Reading a helical binder against FlgN

A lone tryptophan stands out among the leucines, isoleucines and charged residues on the helical surface of FlgN, the bacterial protein targeted here. The binder has 94 residues, arranged as two helices joined by an acidic loop. Every structure and binding outcome below is predicted by computer, and none is measured.

Target: MGTDHQEIILRQLKQWRSLTLQQGKSLSEGDIDGLEKLAGESAKIQEALDEIFSAHRPEKLDRRSIEMLREIRDLQAGLIVELSKGSRELSDALAGLRKNRVSLQGYRQAGTPEPRFMNERT

Starting binder: MSKKEKKVEKLLKEVEEILEKKLIKAQISLDIQLKKLEEVEDDDDDDDDDDYDMNVTDALKGFIEQQNKVSAFDIKILKLLKEIKKLLKELKKN

Predicted starting complex, target first:
Amino acid sequence: MGTDHQEIILRQLKQWRSLTLQQGKSLSEGDIDGLEKLAGESAKIQEALDEIFSAHRPEKLDRRSIEMLREIRDLQAGLIVELSKGSRELSDALAGLRKNRVSLQGYRQAGTPEPRFMNERT
Amino acid sequence: MSKKEKKVEKLLKEVEEILEKKLIKAQISLDIQLKKLEEVEDDDDDDDDDDYDMNVTDALKGFIEQQNKVSAFDIKILKLLKEIKKLLKELKKN
């Protein structure tokens, strides 16, 4: 029972790898709807794999399939790095806003009796 | 400190906690499941506990389960980061 099931598994894993790669693109573009859709498509592949393995219980995976799983893991690790970088950039932006606000408050106290701080809203 | 500014801080902390406490653990578990699958790949079984039953199905199921968690966390983090970016843009408009 081997070769046909191994080829089916490999096709599913290649498709999963492709979807994971596309998730990376959606993430870098900030496309949440795309990311959710692609995750849903990946879940269908994962469900199909679970059915194949539950029914046939192969004793080993083809080397090519193991390579696909390794690539999926590596792609996901890259997504984590990208998300962490995005978080740090926004943290730095908050710190920058606070630094500018402190400078403005000092200027106001020295020169202008003005109302409570206000964000201008237009 | 404004209410929006405090919300940005809270959301950033939530992102950091998800990254450090959940995503990294799931990634380590992916590595563990993958290593189990790689060990079954082969050729020689030099040790023998005999009934050494490495279940490929269980290892793949574990990999799939952890990948689903990772995907859900990625989506949650991206949603949080977009909300943070929106709030920061509003704060800059003074």

Each variant makes its substitutions in the working design, the best binder so far, and is compared with it.

In the binder, Leu19 rests against the target's Ser84, Glu38 pairs with its Arg70, Val56 meets its Phe53, Glu59 and Lys60, and Leu78 its Gly30 and Ile32. What does L19Q/E38D/V56L/L78Y do to the interaction? It is predicted to loosen it. Gln19 hydrogen-bonds to the target's Ser84 and Tyr78 spreads over a hydrophobic patch, but the shorter Asp38 loses the salt bridge, and Leu56 loses the target's Glu59. Any of these could contribute. The starting binder stays.

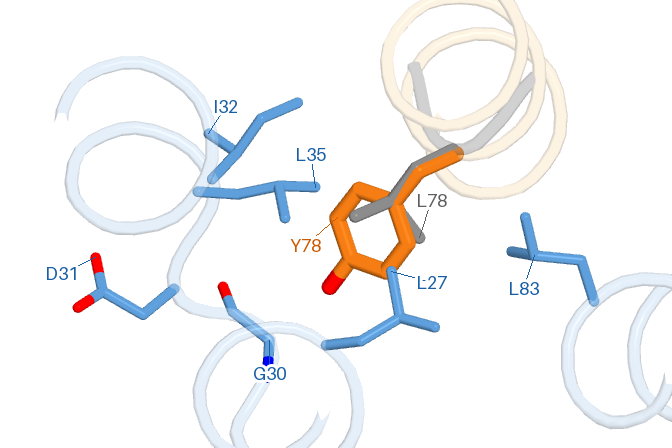
L78Y beside the target's Leu27, Ile32, Leu35 and Leu83, with the old side chain gray, the new one orange and target residues blue. Here and below, any dashes link polar atoms that lie close in one sampled model; the text goes by what most predictions agree on, which may be fewer bonds.

The binder's Leu12 lies against the target's Leu90 and Ser91. Is L12F/L78V, which also revisits Leu78, predicted to strengthen or weaken binding? Neither, and it is set aside. Phe12 adds the target's Leu94, while Val78 meets its Leu27, Ile32 and Leu35. Both remain hydrophobic, which probably suits these leucine-rich surfaces.

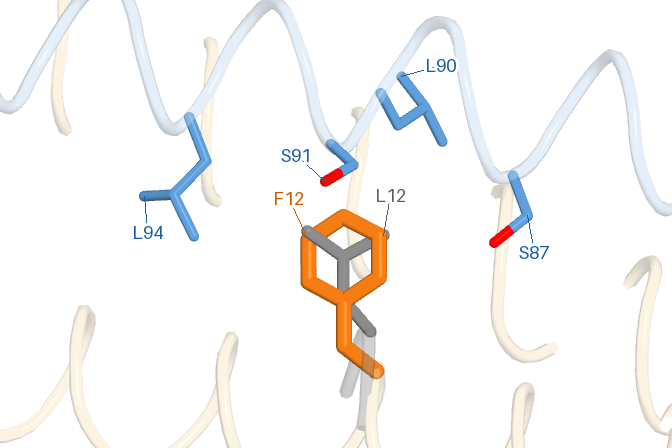
L12F beside the target's Leu90, Ser91 and Leu94.

The binder's Glu9 forms a salt bridge with the target's Arg98, and its Leu78 sits by the target's Ile32. If we make E9Q/L78Y, do we lose affinity? Yes, predicted affinity falls, so the variant is dropped. Uncharged Gln9 gives up the bridge, while Tyr78 hydrogen-bonds to the backbone of the target's Gly30. Both tyrosine variants fare worse, hinting that the ring fits poorly, though each also sacrifices a salt bridge.

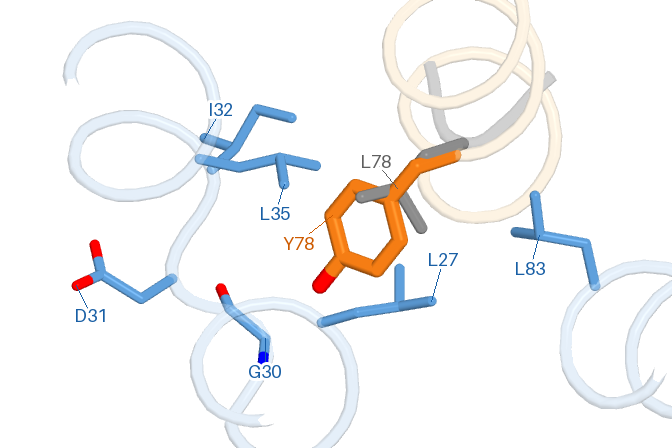
L78Y among the target's Leu27, Gly30, Ile32 and Leu35.

The binder's Met1 touches the target's Arg98, Leu12 its Leu90, Glu41 its Arg63 through a salt bridge, and Leu81 its Gly86, Ser87 and Leu90. Should we worry about M1F/L12A/E41M/L81V? Yes, predicted binding worsens sharply, and the variant is discarded. Phe1 shifts to the target's Arg101, and Met41 trades the bridge for nonpolar contact. Ala12 and Val81 both lose the target's Leu90, so shrinking them together may leave that hydrophobic surface poorly covered.

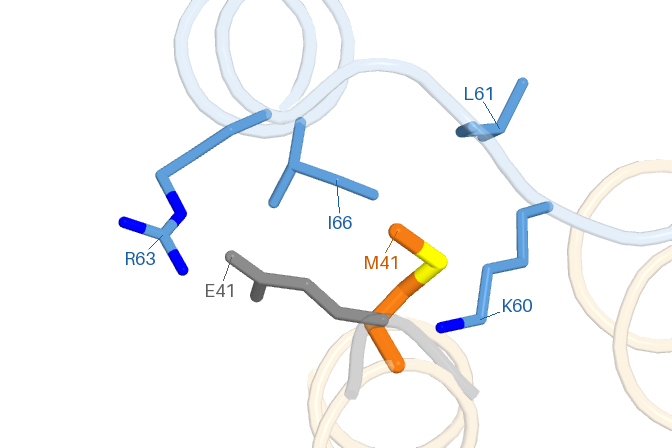
E41M near the target's Lys60, Leu61, Arg63 and Ile66.

The binder's Val70 contacts the target's Gln76, and Leu81 lies along its Gly86, Ser87 and Leu90. Is V70M/L81F a gain, a loss or neutral? A predicted gain, and it becomes the working design. Met70 reaches the target's Ile80, and Phe81 adds its Leu83. The larger side chains plausibly bury more hydrophobic surface, although neither is tested alone.

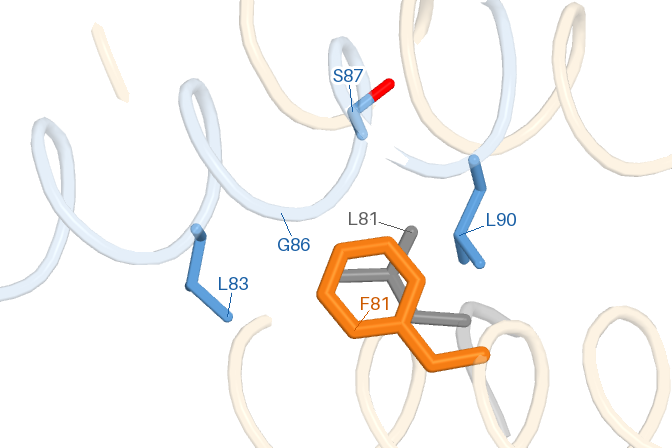
L81F against the target's Leu83, Gly86, Ser87 and Leu90.

The binder's Gln27 hydrogen-bonds to the target's backbone at Arg73 and Ala77, Asn55 grazes its Arg57, Ile64 meets its Trp16, Gln46 and Leu49, and Phe81 covers its Leu83 and Leu90. How does Q27E/N55S/I64L/F81I affect the interaction? The modelled interaction holds, and nothing is adopted. Glu27 pairs with the target's Arg73, Ser55 hydrogen-bonds to its Arg57, Leu64 keeps its Trp16, and Ile81 keeps only its Leu90. New polar contacts may offset the lost ones.

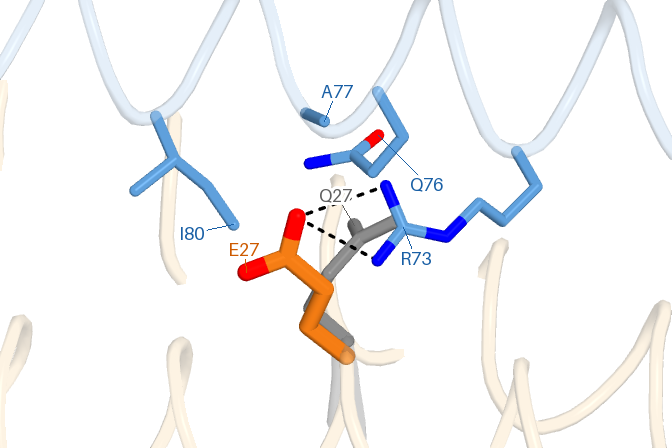
Q27E beside the target's Arg73, Gln76, Ala77 and Ile80.

The binder's Leu60 meets the target's Phe53, Leu61 and Leu69, while Phe63 sits among its Trp16, Leu69, Ile72 and Arg73. Should L60V/F63W strengthen or weaken binding? Neither, by prediction, so the working design stands. Val60 retains only the target's Phe53, and Trp63 keeps most of the old ring's partners. This hydrophobic region seems to accept some variation in size.

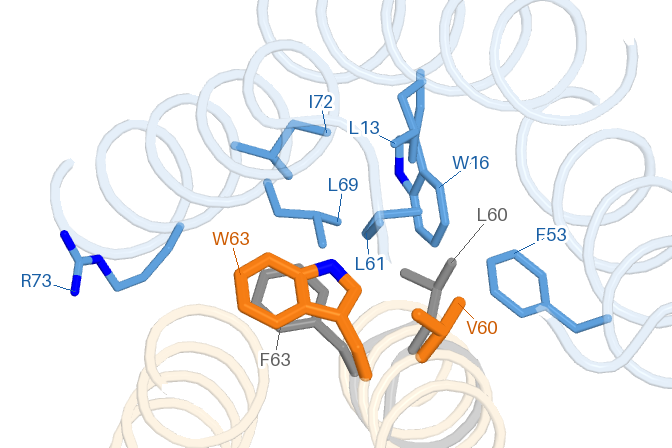
F63W and L60V near the target's Trp16, Phe53, Leu69 and Arg73.

The binder's Glu16 only brushes the target's Ser87, whereas Glu41 pairs with its Arg63 and touches its Ile66. Does E16D/E41A cost affinity? No, predicted affinity is kept, without improving enough for adoption. Asp16 hydrogen-bonds to the target's Ser87, and Ala41 keeps its Ile66. The lost salt bridge appears dispensable, unless the new bond compensates.

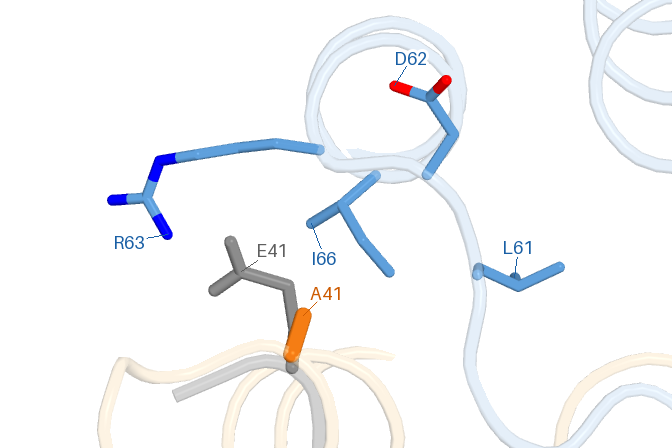
E41A beside the target's Arg63 and Ile66.

The binder's Glu16 and the loop residue Asp43 make only glancing contact with the target's Ser87 and Lys60, respectively. Might E16Y/D43E wreck binding? No, it seems to leave predicted binding alone, and is not kept. Tyr16 finds no lasting partner and Glu43 stays marginal, suggesting that neither position contributes much.

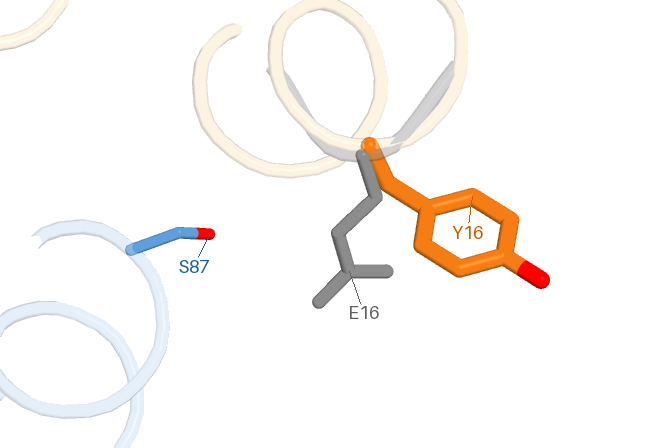
E16Y near the target's Ser87.

The binder's Val8 touches the target's Leu94, Val15 skims its Ser87, Gln67 hydrogen-bonds to its Trp16, and Phe81 covers its Leu83 and Leu90. Would you call V8L/V15Q/Q67F/F81N a gain, a loss or neutral? Neutral in the prediction, so nothing changes. Leu8 keeps its partner, Gln15 hydrogen-bonds to the target's Ser87, and Phe67 lies against its Trp16, Thr20, Ile72 and Gln76. Asn81 retains only the target's Leu90, so a ring at 81 looks optional in this combination.

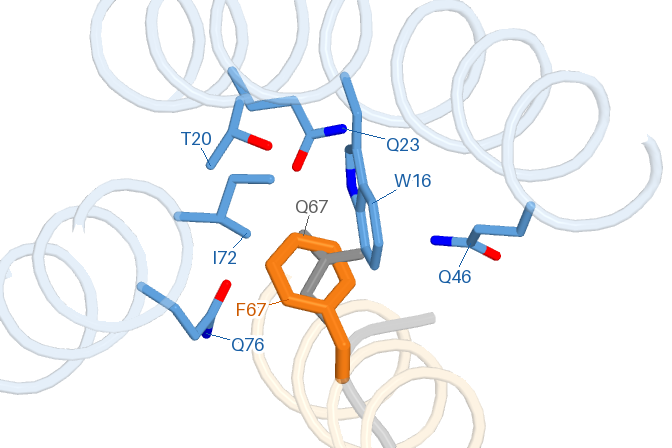
Q67F among the target's Trp16, Thr20, Ile72 and Gln76.

The binder's Leu19 and Asp74 both touch the target's Leu83, Leu34 meets its Leu69, Arg70 and Arg73, and Val56 lies along its loop at Glu59 to Leu61. What happens to the interaction with L19S/L34I/V56A/D74E? Nothing notable is predicted, and the variant is left behind. Ser19 disengages and Ile34 keeps the same partners. Ala56 makes a backbone hydrogen bond with the target's Glu59, and Glu74 hydrogen-bonds to its Gln76, perhaps balancing the loss.

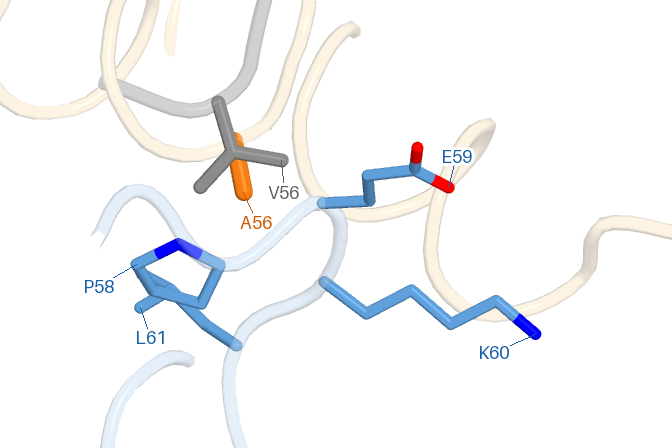
V56A beside the target's Glu59, Lys60 and Leu61.

The binder's Val40 is at the fringe of the target's Glu59 and Lys60, and Asn55 at the fringe of its Arg57. Is V40Q/N55D expected to strengthen or weaken binding? Neither, so the working design continues. Gln40 remains peripheral, while Asp55 forms a salt bridge with the target's Arg57. Water competes for exposed charges, which may explain the lack of benefit.

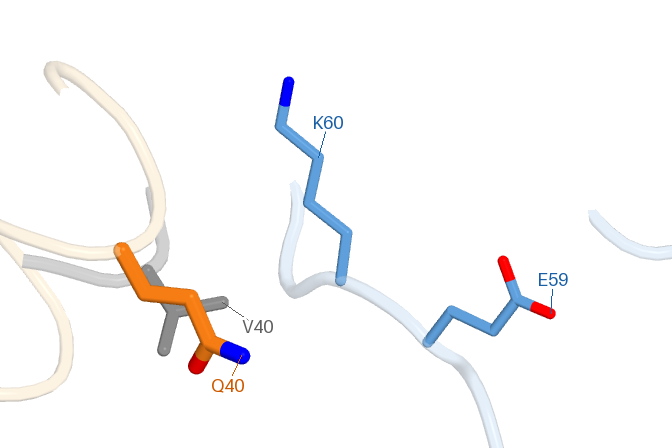
V40Q near the target's Glu59 and Lys60.

The binder's Glu41 pairs with the target's Arg63, Gln67 hydrogen-bonds to its Trp16, Ser71 grazes its Gln23, and Lys92 touches its Leu97. If we make E41Y/Q67M/S71D/K92H, do we lose affinity? No, we are predicted to gain it, and all four substitutions enter the working design. Tyr41 both hydrogen-bonds to and lies against the target's Arg63, and Met67 nestles among its Trp16, Ile72 and Gln76. Asp71 touches the target's Ala39, while His92 nearly lets go. Improved packing is plausible, but no single substitution can be credited.

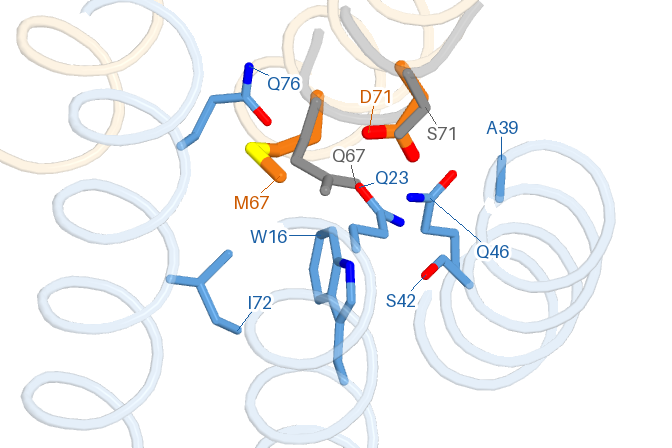
Q67M and S71D near the target's Trp16, Ala39, Ile72 and Gln76.

The binder's Asp53 lies against the target's Glu59, and Leu78 against its Leu27, Gly30, Ile32 and Leu35. Is D53I/L78G cause for concern? No, predicted binding is about the same, and the working design remains. Ile53 has no stable partner, and Gly78 all but abandons the patch. The contacts do not explain why that loss is tolerated.

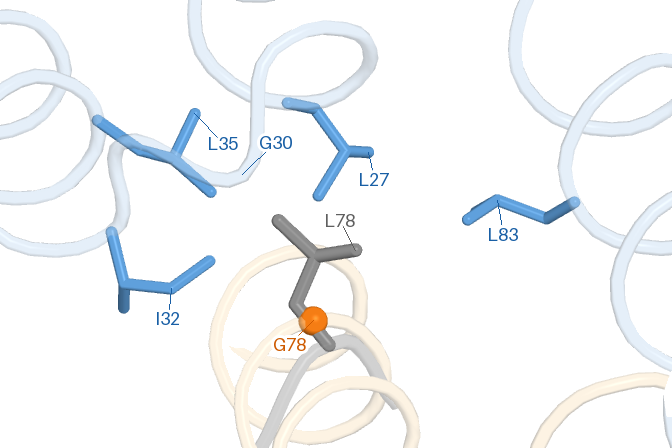
L78G beside the target's Leu27, Ile32 and Leu35.

The binder's Val40 touches the target's Lys60, Leu60 its Phe53 and Leu69, Leu78 its patch around Ile32, and Lys79 its Glu36 through a salt bridge. Does V40K/L60I/L78Q/K79R count as gain, loss or neutral? It is computed to be neutral and is passed over. Lys40 disengages, Ile60 keeps the target's Phe53, Gln78 hydrogen-bonds to the backbone of its Leu27, and Arg79 preserves the bridge. Position 78 apparently need not be hydrophobic.

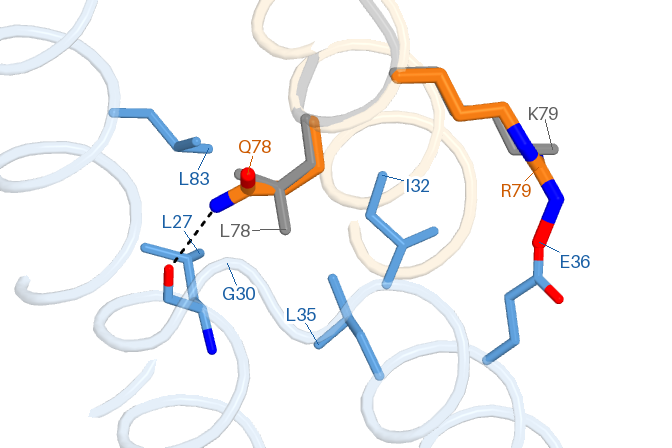
L78Q and K79R near the target's Leu27, Ile32, Leu35 and Glu36.

The binder's Asp74 hydrogen-bonds to the target's Gln76 and touches its Leu83, while Asp53 borders its Glu59. What does D53I/D74N do to the interaction? It holds in the prediction, and neither substitution is retained. Ile53 again loses contact, but Asn74 keeps both partners, suggesting that this hydrogen bond needs no charge.

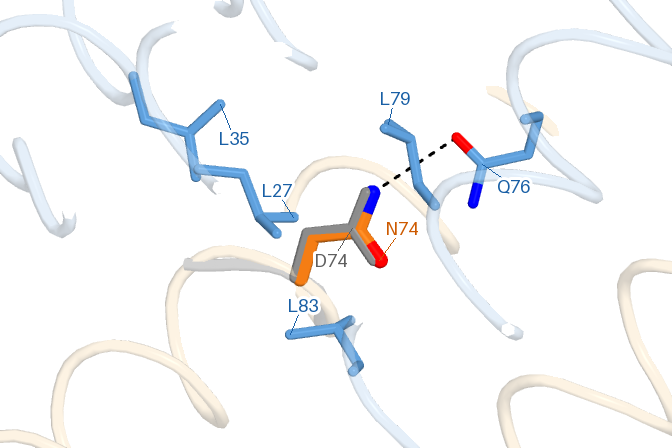
D74N beside the target's Gln76 and Leu83.

The binder's Asp44 only skirts the target's Lys60, and Leu91 rests on its Leu97. Is D44R/L91V predicted to strengthen or weaken binding? Neither, and it goes no further. Arg44 makes no persistent contact, while Val91 still reaches the target's Leu97, so a smaller hydrophobic residue seems sufficient.

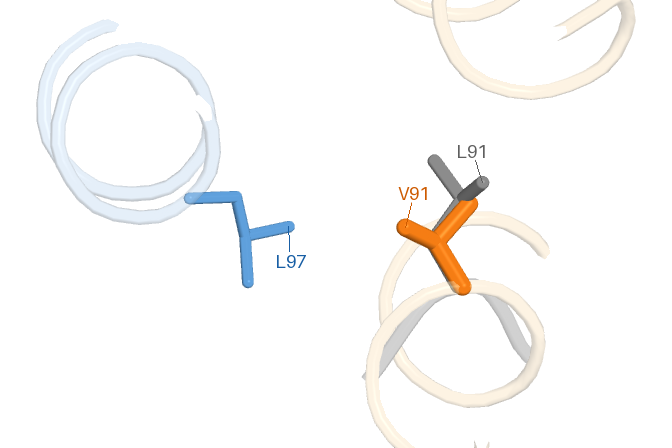
L91V against the target's Leu97.

The binder's Asp44 and Asp53 sit by the target's Lys60 and Glu59, respectively. Do we lose affinity by combining D44R/D53I? No, modelled affinity is maintained, as is the working design. Neither new side chain engages the target, consistent with both positions being peripheral.

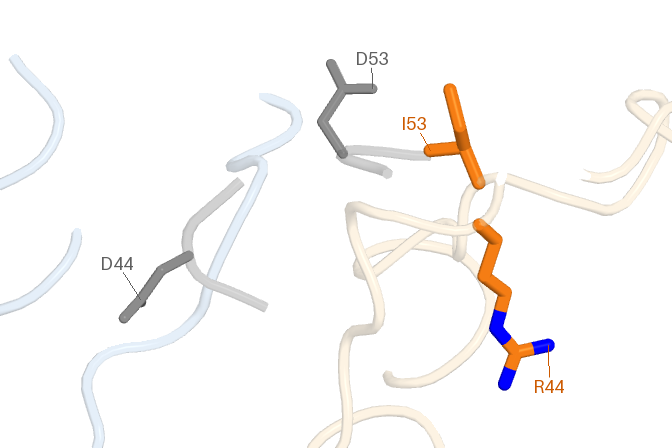
D44R and D53I, with the old binder overlaid on the new pose and no target residue close enough to draw.

The binder's Leu23 contacts the target's Ile80, and Asn68 hydrogen-bonds to its Gln46. Should L23M/N68L worry us? Yes, binding is predicted to become much worse, and the variant is rejected. Met23 keeps the target's Ile80 and adds its Ala77, while Leu68 touches its Gln46 but cannot hydrogen-bond. Leaving that amide unpaired may be costly. The binder's Asp53 also comes close to the target's like-charged Glu59, and a contribution from Met23 cannot be excluded.

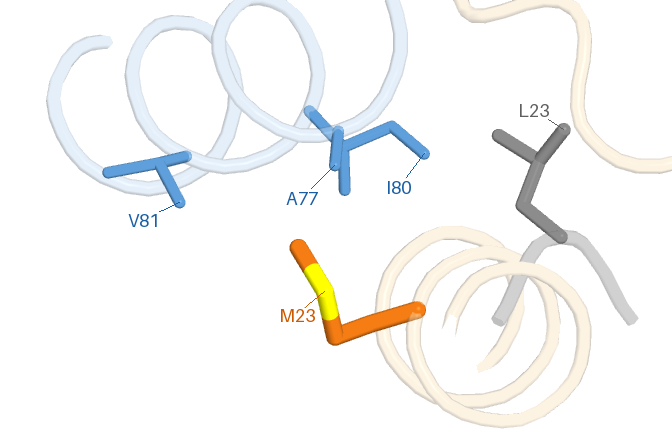
L23M near the target's Ala77, Ile80 and Val81, with the old binder overlaid on the new pose.

The best design overall carries E41Y/Q67M/V70M/S71D/L81F/K92H. It is predicted to bind better than the starting binder, with a confidently modelled interface.

Final binder: MSKKEKKVEKLLKEVEEILEKKLIKAQISLDIQLKKLEEVYDDDDDDDDDDYDMNVTDALKGFIEQMNKMDAFDIKILKLFKEIKKLLKELHKN

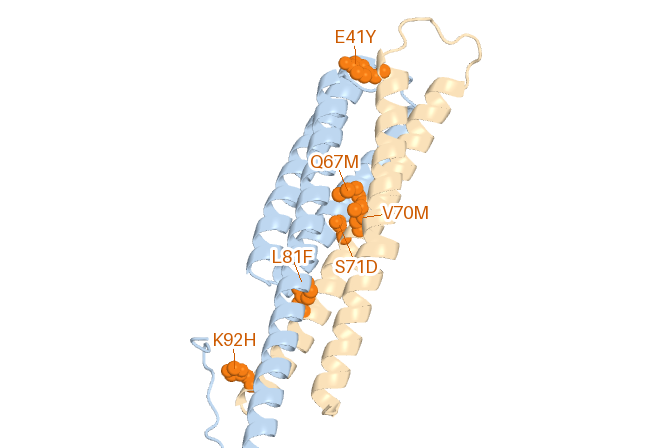
The final complex, with the target pale blue, the binder pale orange and side chains that differ from the start as orange spheres.

The predictions favor a long hydrophobic seam. On the binder, that means an aromatic residue at 63 and nonpolar residues at 60, 64 and 67 around the target's Trp16, Phe53 and Ile72, methionine at 70 reaching its Ile80, and substantial side chains at 12 and 81 over its Leu90. Tyrosine at 41 accompanies a predicted gain, although alanine is tolerated, as is a polar residue at 81.

Beside that seam, the predictions favor keeping the binder's Asn68 opposite the target's Gln46, Leu23 against its Ile80, and glutamates at 9 and 38 facing its Arg98 and Arg70. Binder positions 16, 40, 43, 44, 53 and 55 look permissive. The changes to avoid are tyrosine at 78, shrinking 12 and 81 together, and L23M/N68L, bearing in mind that each warning comes from substitutions made in combination.